# Edits to a minibinder against a MOSC domain-containing protein

The starting design was a 91-residue minibinder set against a MOSC domain-containing protein from unclassified Acidobacteriota.

Target sequence: MNGTVRALFVKLEKGAKSVARHSVQAGLQGFDGDHHTGNSRRRQILLISGSVLDELHLQPGNVYENVVVDGLDVMSLHEGQQLRLGSALVAITTPCEPCIQMERLRIGLQEALRDRRGMFVTVLEPGIVRVGDSVCKESAVENLLKR

Starting binder sequence: MEIYEIRPVEVNGKPALFIKTNKRNVLVIGDYSLELEKDGTVFIYENDDMSSVGTGVYDFEKREIYLVSPGDIDEEEALELLDMFSKVLNQ

Here is the predicted structure of the unmutated complex.
């Protein structure tokens, strides 16, 4: 039922490798320090299920994900599903599609990642995300009523 | 996936790379890659993090690409990217 944060990454600038973090502040514009910060709209933080990386023999960070989640199939989540990610609240926006650049990592990877490349989320309530934190589904209706 | 053609091109004064495969046609230009699927779906990708950002649809009869969603791309930039892809596809 609950997922767990296996790993966290930020990409500090264009052209740089992703850097692993033990904890990251999630602000209303995404992870602090990450190159997605300021994009705002539907591509703030990228989640991928750790099982996908394991099945494809990829290392965490290889496909520029921000959060590797164990115990939750992120691709099964629909747009608008809210998640408590550590102390931050986020909502699923859109799947991330694999592009031709995946072939530079491994021949055939683009097709292997089809429909498994991860899901983007947007930050609704700021918070801190740490390796080992829970990732829990939350009801959007219940959260709206609490306001 | 079989690559049929890799061709350096210039479109609207910008260098680009056209790639034709058995599954899709691709234009790599600037910070983006545009991919035309066999069903007419066009994806716009940001190259730096290999993530999808926008969509369009190719009209096989008119040989034009229409914008479906600019995503996180400025709408005018998305339209320009699709126009450049259309020009290369029609060569």
């Amino acid at each position: 039922m609950n997922g767990t944060v296996r790993a966290l990454f930020v990409k500090l600038e264009k052209g740089a490798k992703s850097v692993a973090r033990h904890s990251v502040q999630a602000g209303l514009q995404g992870f602090d320090g990450d190159h997605h910060t300021g994009n705002s709209r539907r591509r703030q933080i990228l989640l991928i299920s750790g099982s996908v990386l394991d099945e494809l023999h990829l290392q965490p960070g290889n496909v520029y994900e921000n959060v590797v989640v164990d115990g939750l199939d992120v691709m099964s989540l629909h747009e608008g599903q809210q998640l408590r990610l550590g102390s931050a609240l986020v909502a699923i926006t859109t799947p991330c599609e694999p592009c031709i650049q995946m072939e530079r990592l491994r021949i055939g990877l683009q097709e292997a990642l089809r429909d498994r490349r991860g899901m983007f989320v947007t930050v609704l309530e700021p918070g801190i995300v740490r390796v080992g934190d829970s990732v829990c589904k939350e009801s959007a209706v219940e959260n709206l009523l609490k306001r | 996936m079989e690559i049929y053609e890799i061709r350096p091109v210039e479109v609207n004064g910008k260098p680009a790379l056209f790639i034709k495969t058995n599954k899709r046609n691709v234009l790599v230009i600037g910070d983006y890659s545009l991919e035309l699927e066999k069903d007419g779906t066009v994806f716009i990708y940001e190259n730096d993090d290999m993530s999808s950002v926008g969509t369009g649809v190719y009209d096989f009869e008119k040989r034009e690409i229409y914008l479906v969603s600019p995503g996180d791309i400025d709408e005018e930039e998305a339209l320009e990217l699709l126009d450049m892809f259309s020009k290369v596809l029609n060569q």

All structures and changes in binding described here were predicted by computer, and none was measured experimentally.

The binder's strands lay across the target's Glu97 to Met102 segment, where a loop runs into a helix. Binder Glu35, Tyr45 and Met50 gathered around target Cys99. Acidic binder loops added salt bridges, from Asp31, Asp48 and Asp72 to target Lys14, Lys11 and Arg43, respectively.

## Ser52Lys

The Ser52Lys mutant ranked worse than the starting design. The serine had only grazed target Arg43 and Glu97. Lysine settled against Glu97 while binder Phe43 lost its contact there, an exchange that may have been unfavorable in this setting.

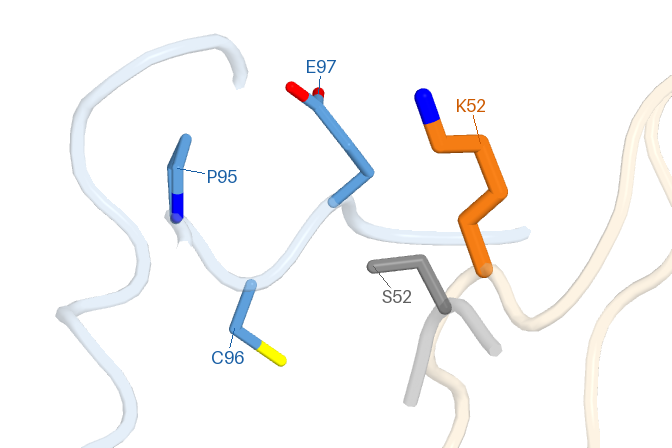
Ser52Lys, with the old side chain in gray, the new one in orange, and target Pro95, Cys96 and Glu97 in blue. The close-ups each come from a single predicted structure, whose polar contacts are dashed; the discussion ignores those that don't recur across predictions.

## Gly71Val and Asp72Tyr

Together, Gly71Val and Asp72Tyr greatly reduced predicted binding. In this binder loop, Gly71 had no lasting partner and Asp72 paired with target Arg43. The mutant could not be placed reliably, so loss of that charge pair is only a possible cause.

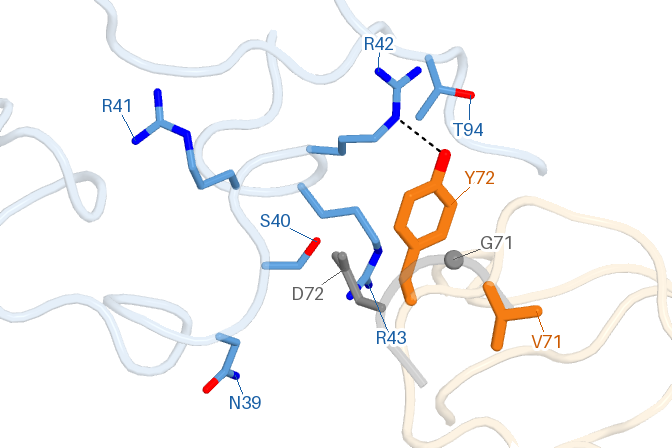
Gly71Val and Asp72Tyr near target Ser40, Arg42 and Arg43.

## Gly71Glu

With Gly71Glu, predicted binding was essentially unchanged. The glutamate formed salt bridges with target Arg42 and Arg43, and binder Asp49 gained one with target Lys11. These plausible pairings brought no clear benefit, and the edit was not kept.

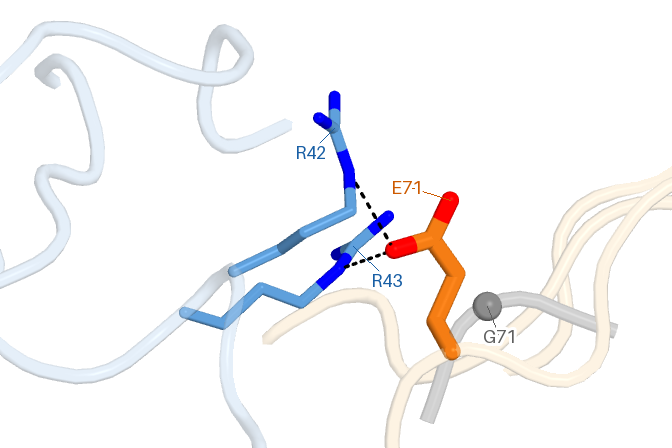
Gly71Glu beside target Arg42 and Arg43.

## Val26Met and Met50Tyr

Combining Val26Met with Met50Tyr made the modelled interaction far weaker. Binder Val26 had rested on target Ile100, and Met50 had nestled among target Tyr64, Cys99, Gln101, Met102 and Leu105. Either larger side chain might have crowded its site, but there was no dependable complex to inspect.

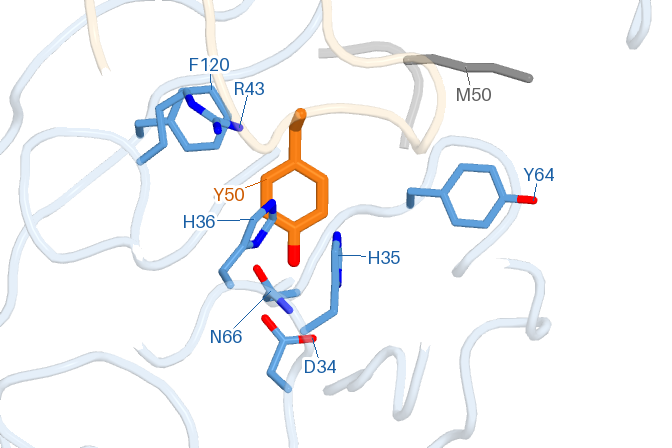
Met50Tyr, overlaid on the earlier design's pose, near target His35, His36, Tyr64 and Phe120.

## Phe43His

Phe43His ranked about the same as the starting design and was set aside. Phenylalanine had leaned from its strand onto target Glu97, which histidine scarcely reached. That contact therefore seemed to contribute little.

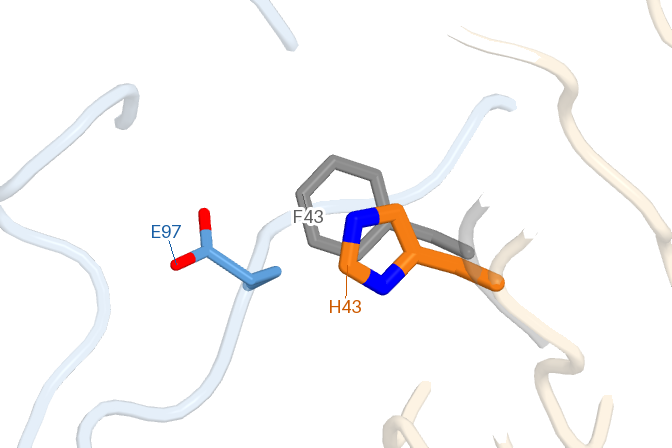
Phe43His beside target Glu97.

## Glu35His and Asp49Glu

The mutant carrying Glu35His and Asp49Glu ranked far worse. Binder Glu35 had hydrogen-bonded to target Gln110 and the Ile100 backbone, and binder Asp49 to target His36 and Arg117. Such bonds depend on reach and direction, so either edit could have disrupted them, although the mutant's placement was uncertain.

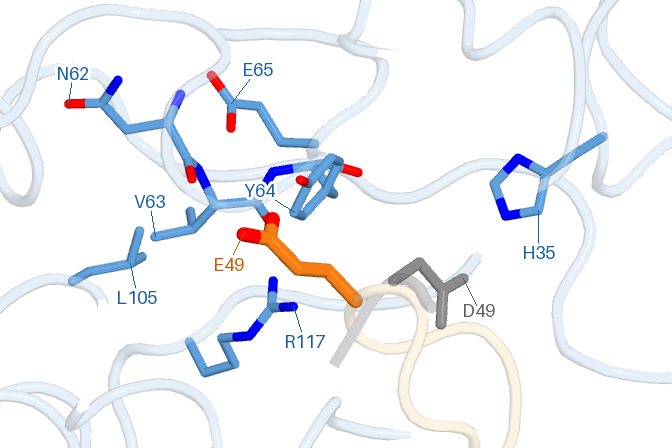
Asp49Glu, overlaid on the earlier design's pose, near target His35, Tyr64 and Arg117.

## Glu35Pro

On its own, Glu35Pro sharply reduced predicted binding, and no convincing bound arrangement emerged. Proline cannot reproduce glutamate's side-chain hydrogen bonds and also tends to distort strands. Both effects may have mattered.

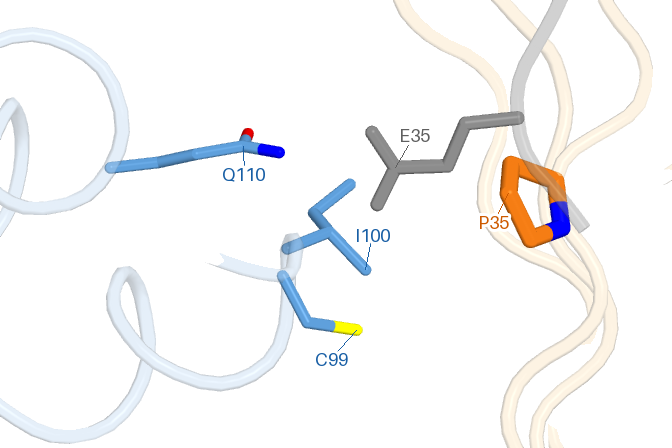
Glu35Pro with target Cys99, Ile100 and Gln110.

## Val28Leu and Asp72Gln

The modelled interaction got weaker with Val28Leu and Asp72Gln. Binder Val28, on a strand, had only brushed target Gln101, whereas Asp72 had supplied a negative charge to target Arg43. Neutralizing it may have been costly, but the edits were not separated and the resulting geometry was unreliable.

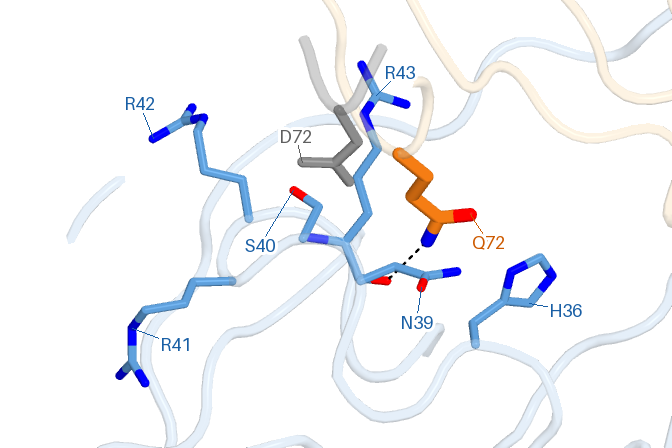
Asp72Gln near target Ser40, Arg42 and Arg43.

## Lys23Ile and Ser51Met

Lys23Ile with Ser51Met left predicted binding about level. Binder position 51 traded a hydrogen bond to target Arg43 for nonpolar contact with Leu46, Tyr64, Cys96 and Phe120. However, binder Ile23 largely withdrew from target Glu111, and other losses included the salt bridge of binder Asp72. Gains and losses may have cancelled, and the starting design remained the best design so far.

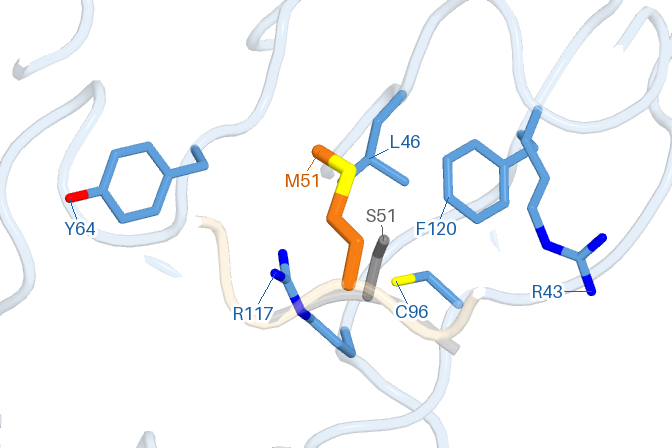
Ser51Met among target Arg43, Leu46, Tyr64, Cys96 and Phe120.

## Tyr45Phe

Tyr45Phe improved predicted binding and was carried forward. The ring still lay against target Glu97, Pro98 and Cys99, though removing the hydroxyl eliminated a hydrogen bond to the Pro98 backbone. Binder Asp49 also gained contact with target Lys11. Perhaps the hydroxyl's bond had not repaid the cost of shedding water, making a plain aromatic ring the better fit.

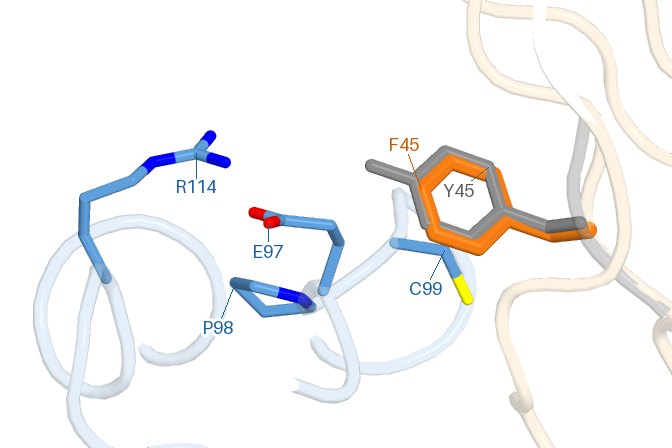
Tyr45Phe against target Glu97, Pro98 and Cys99.

## Arg24Ala and Phe43Trp

Added to the Phe45 design, Arg24Ala and Phe43Trp ranked worse. Alanine gave up the arginine's hydrogen bond to target Gln110 and salt bridge with Glu111, while tryptophan maintained contact with target Glu97. The lost bonds seem the likelier cause, even though the arginine had sat near the like charge of target Arg114, but neither edit was tested alone.

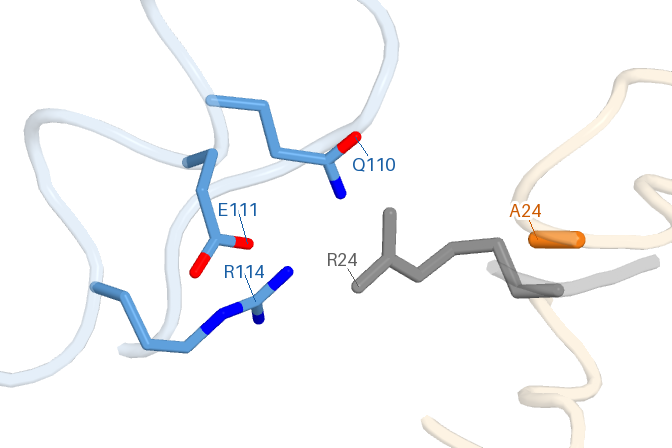
Arg24Ala near target Gln110, Glu111 and Arg114.

## Ser51Val and Gly71Glu

With Ser51Val and Gly71Glu, the modelled interaction got stronger, and this mutant became the best design so far. Valine pressed against target Phe120, which serine had only skimmed, and glutamate paired with target Arg43. Binder Asp48 and Asp49 also gained polar interactions with target Lys11. The earlier neutral result for Gly71Glu hints that the nonpolar valine helped, although that comparison lacked Phe45.

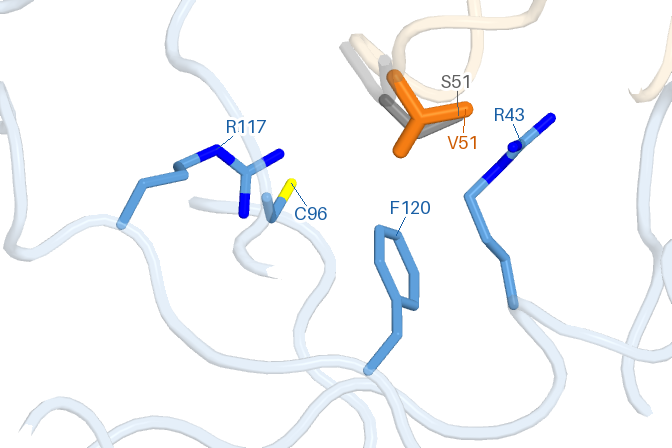
Ser51Val among target Arg43, Cys96, Arg117 and Phe120.

## Glu35Asn

Glu35Asn ranked far worse than the best design so far. The shorter, neutral side chain lost the hydrogen bonds to target Gln110 and the Ile100 backbone, and neither it nor binder Met50 kept contact with target Cys99. Ile100 begins a helix, where exposed backbone amides often favor a carboxylate, so both length and charge probably mattered.

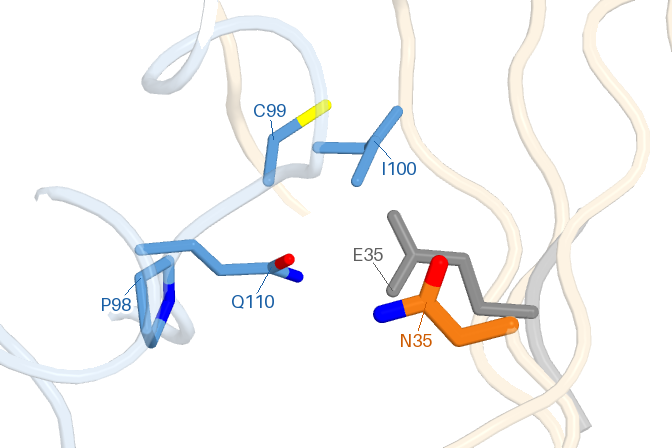
Glu35Asn with target Pro98, Cys99, Ile100 and Gln110.

## Lys23Leu and Ser52Lys

Predicted binding improved when Lys23Leu and Ser52Lys were introduced together, and both were kept. Leucine preserved the binder loop's contact with target Glu111. Lys52 lost the serine's backbone hydrogen bond to target Arg43, brought a like charge near it, and again replaced binder Phe43 against target Glu97.

These contacts do not explain the gain. Since Ser52Lys alone had ranked worse, the leucine or the intervening edits may have made the difference.

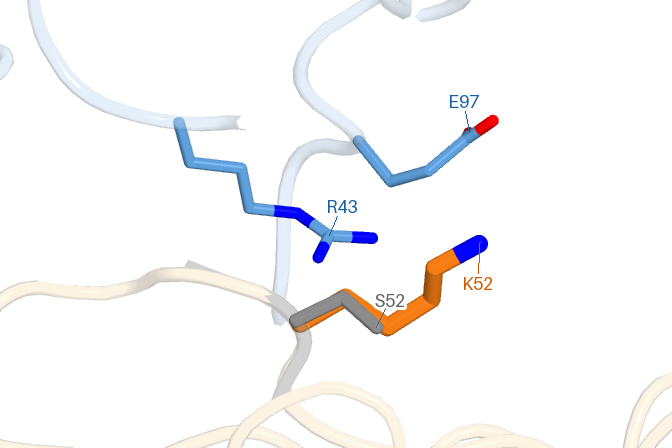
Ser52Lys near target Arg43 and Glu97.

## Glu35Leu and Asp49Met

A far weaker modelled interaction followed from Glu35Leu and Asp49Met, with no trustworthy placement of the binder. Nonpolar side chains could replace neither the hydrogen bonds of Glu35 nor the polar links from Asp49 to target Lys11, His35 and His36. Position 35 was already known to be sensitive, so the cost at position 49 remained unclear.

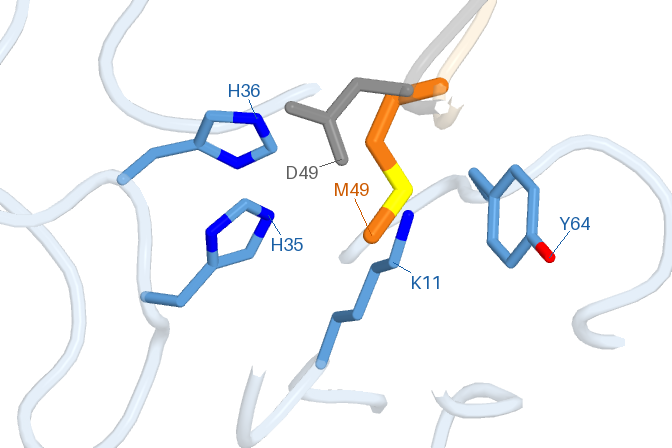
Asp49Met, overlaid on the earlier design's pose, near target Lys11, His35, His36 and Tyr64.

## Met50Ala and Glu71Gly

Met50Ala combined with the reversion Glu71Gly reduced predicted binding. Alanine retained the backbone hydrogen bond to target Arg117 and still touched Tyr64 and Gln101, but fell short of Cys99 and Met102. Glycine removed a salt bridge to target Arg43. Either loss could have contributed.

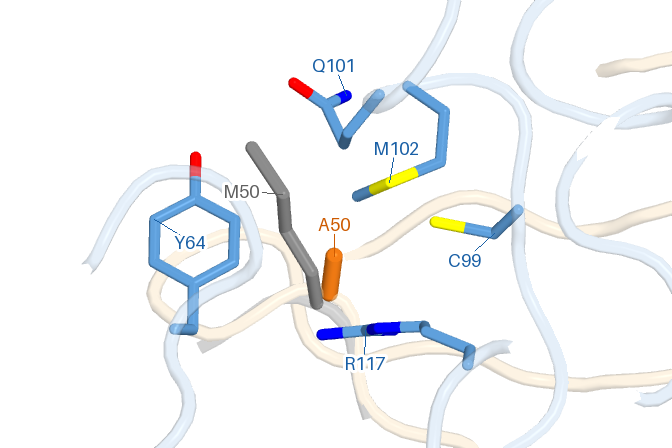
Met50Ala among target Tyr64, Cys99, Gln101, Met102 and Arg117.

## Asp31Trp and Asp48Ser

The Asp31Trp and Asp48Ser mutant ranked far worse. Tryptophan lay against target Lys14 and serine kept a backbone hydrogen bond to target Lys11, but the aspartates' salt bridges disappeared, as did a hydrogen bond to the target's Gly15 backbone. This lysine-bearing loop appeared to prefer acidic partners.

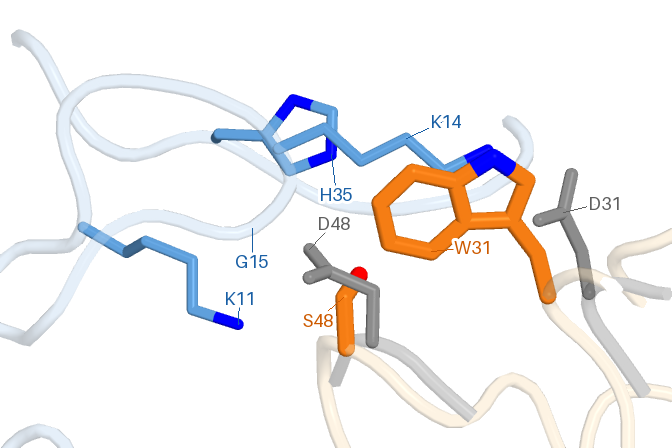
Asp31Trp and Asp48Ser near target Lys11, Lys14 and Gly15.

## Lys23Leu, Tyr45Phe, Ser51Val, Ser52Lys and Gly71Glu together

The best design overall carried these five edits. It ranked far better than the starting design, and its interface was predicted with confidence.

Final binder sequence: MEIYEIRPVEVNGKPALFIKTNLRNVLVIGDYSLELEKDGTVFIFENDDMVKVGTGVYDFEKREIYLVSPEDIDEEEALELLDMFSKVLNQ

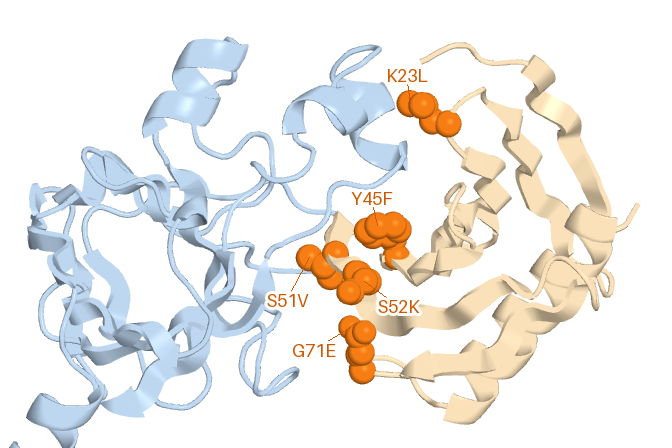
The final complex, with the target in pale blue, the binder in pale orange and the side chains that differ from the start as orange spheres.

For this target, the predictions favored a nonpolar center with well-placed acids. The clearest preference was for glutamate at binder position 35, reaching target Gln110 and the Ile100 backbone. Phenylalanine was preferred to tyrosine at position 45, against target Glu97 to Cys99. Paired edits gave less direct support to flexible methionine at 50, compact valine at 51, and leucine at 23 together with lysine at 52.

Around that center, again judging from paired edits, the predictions favored complementary charges: binder Asp31, Asp48 and Asp49 facing target Lys11 and Lys14, binder Glu71 and Asp72 facing target Arg43, and binder Arg24 facing target Glu111. They argued against replacing Glu35, stripping charge from the acidic loops, or putting a much smaller or bulkier side chain at position 50. Added contacts alone did not ensure better predicted binding.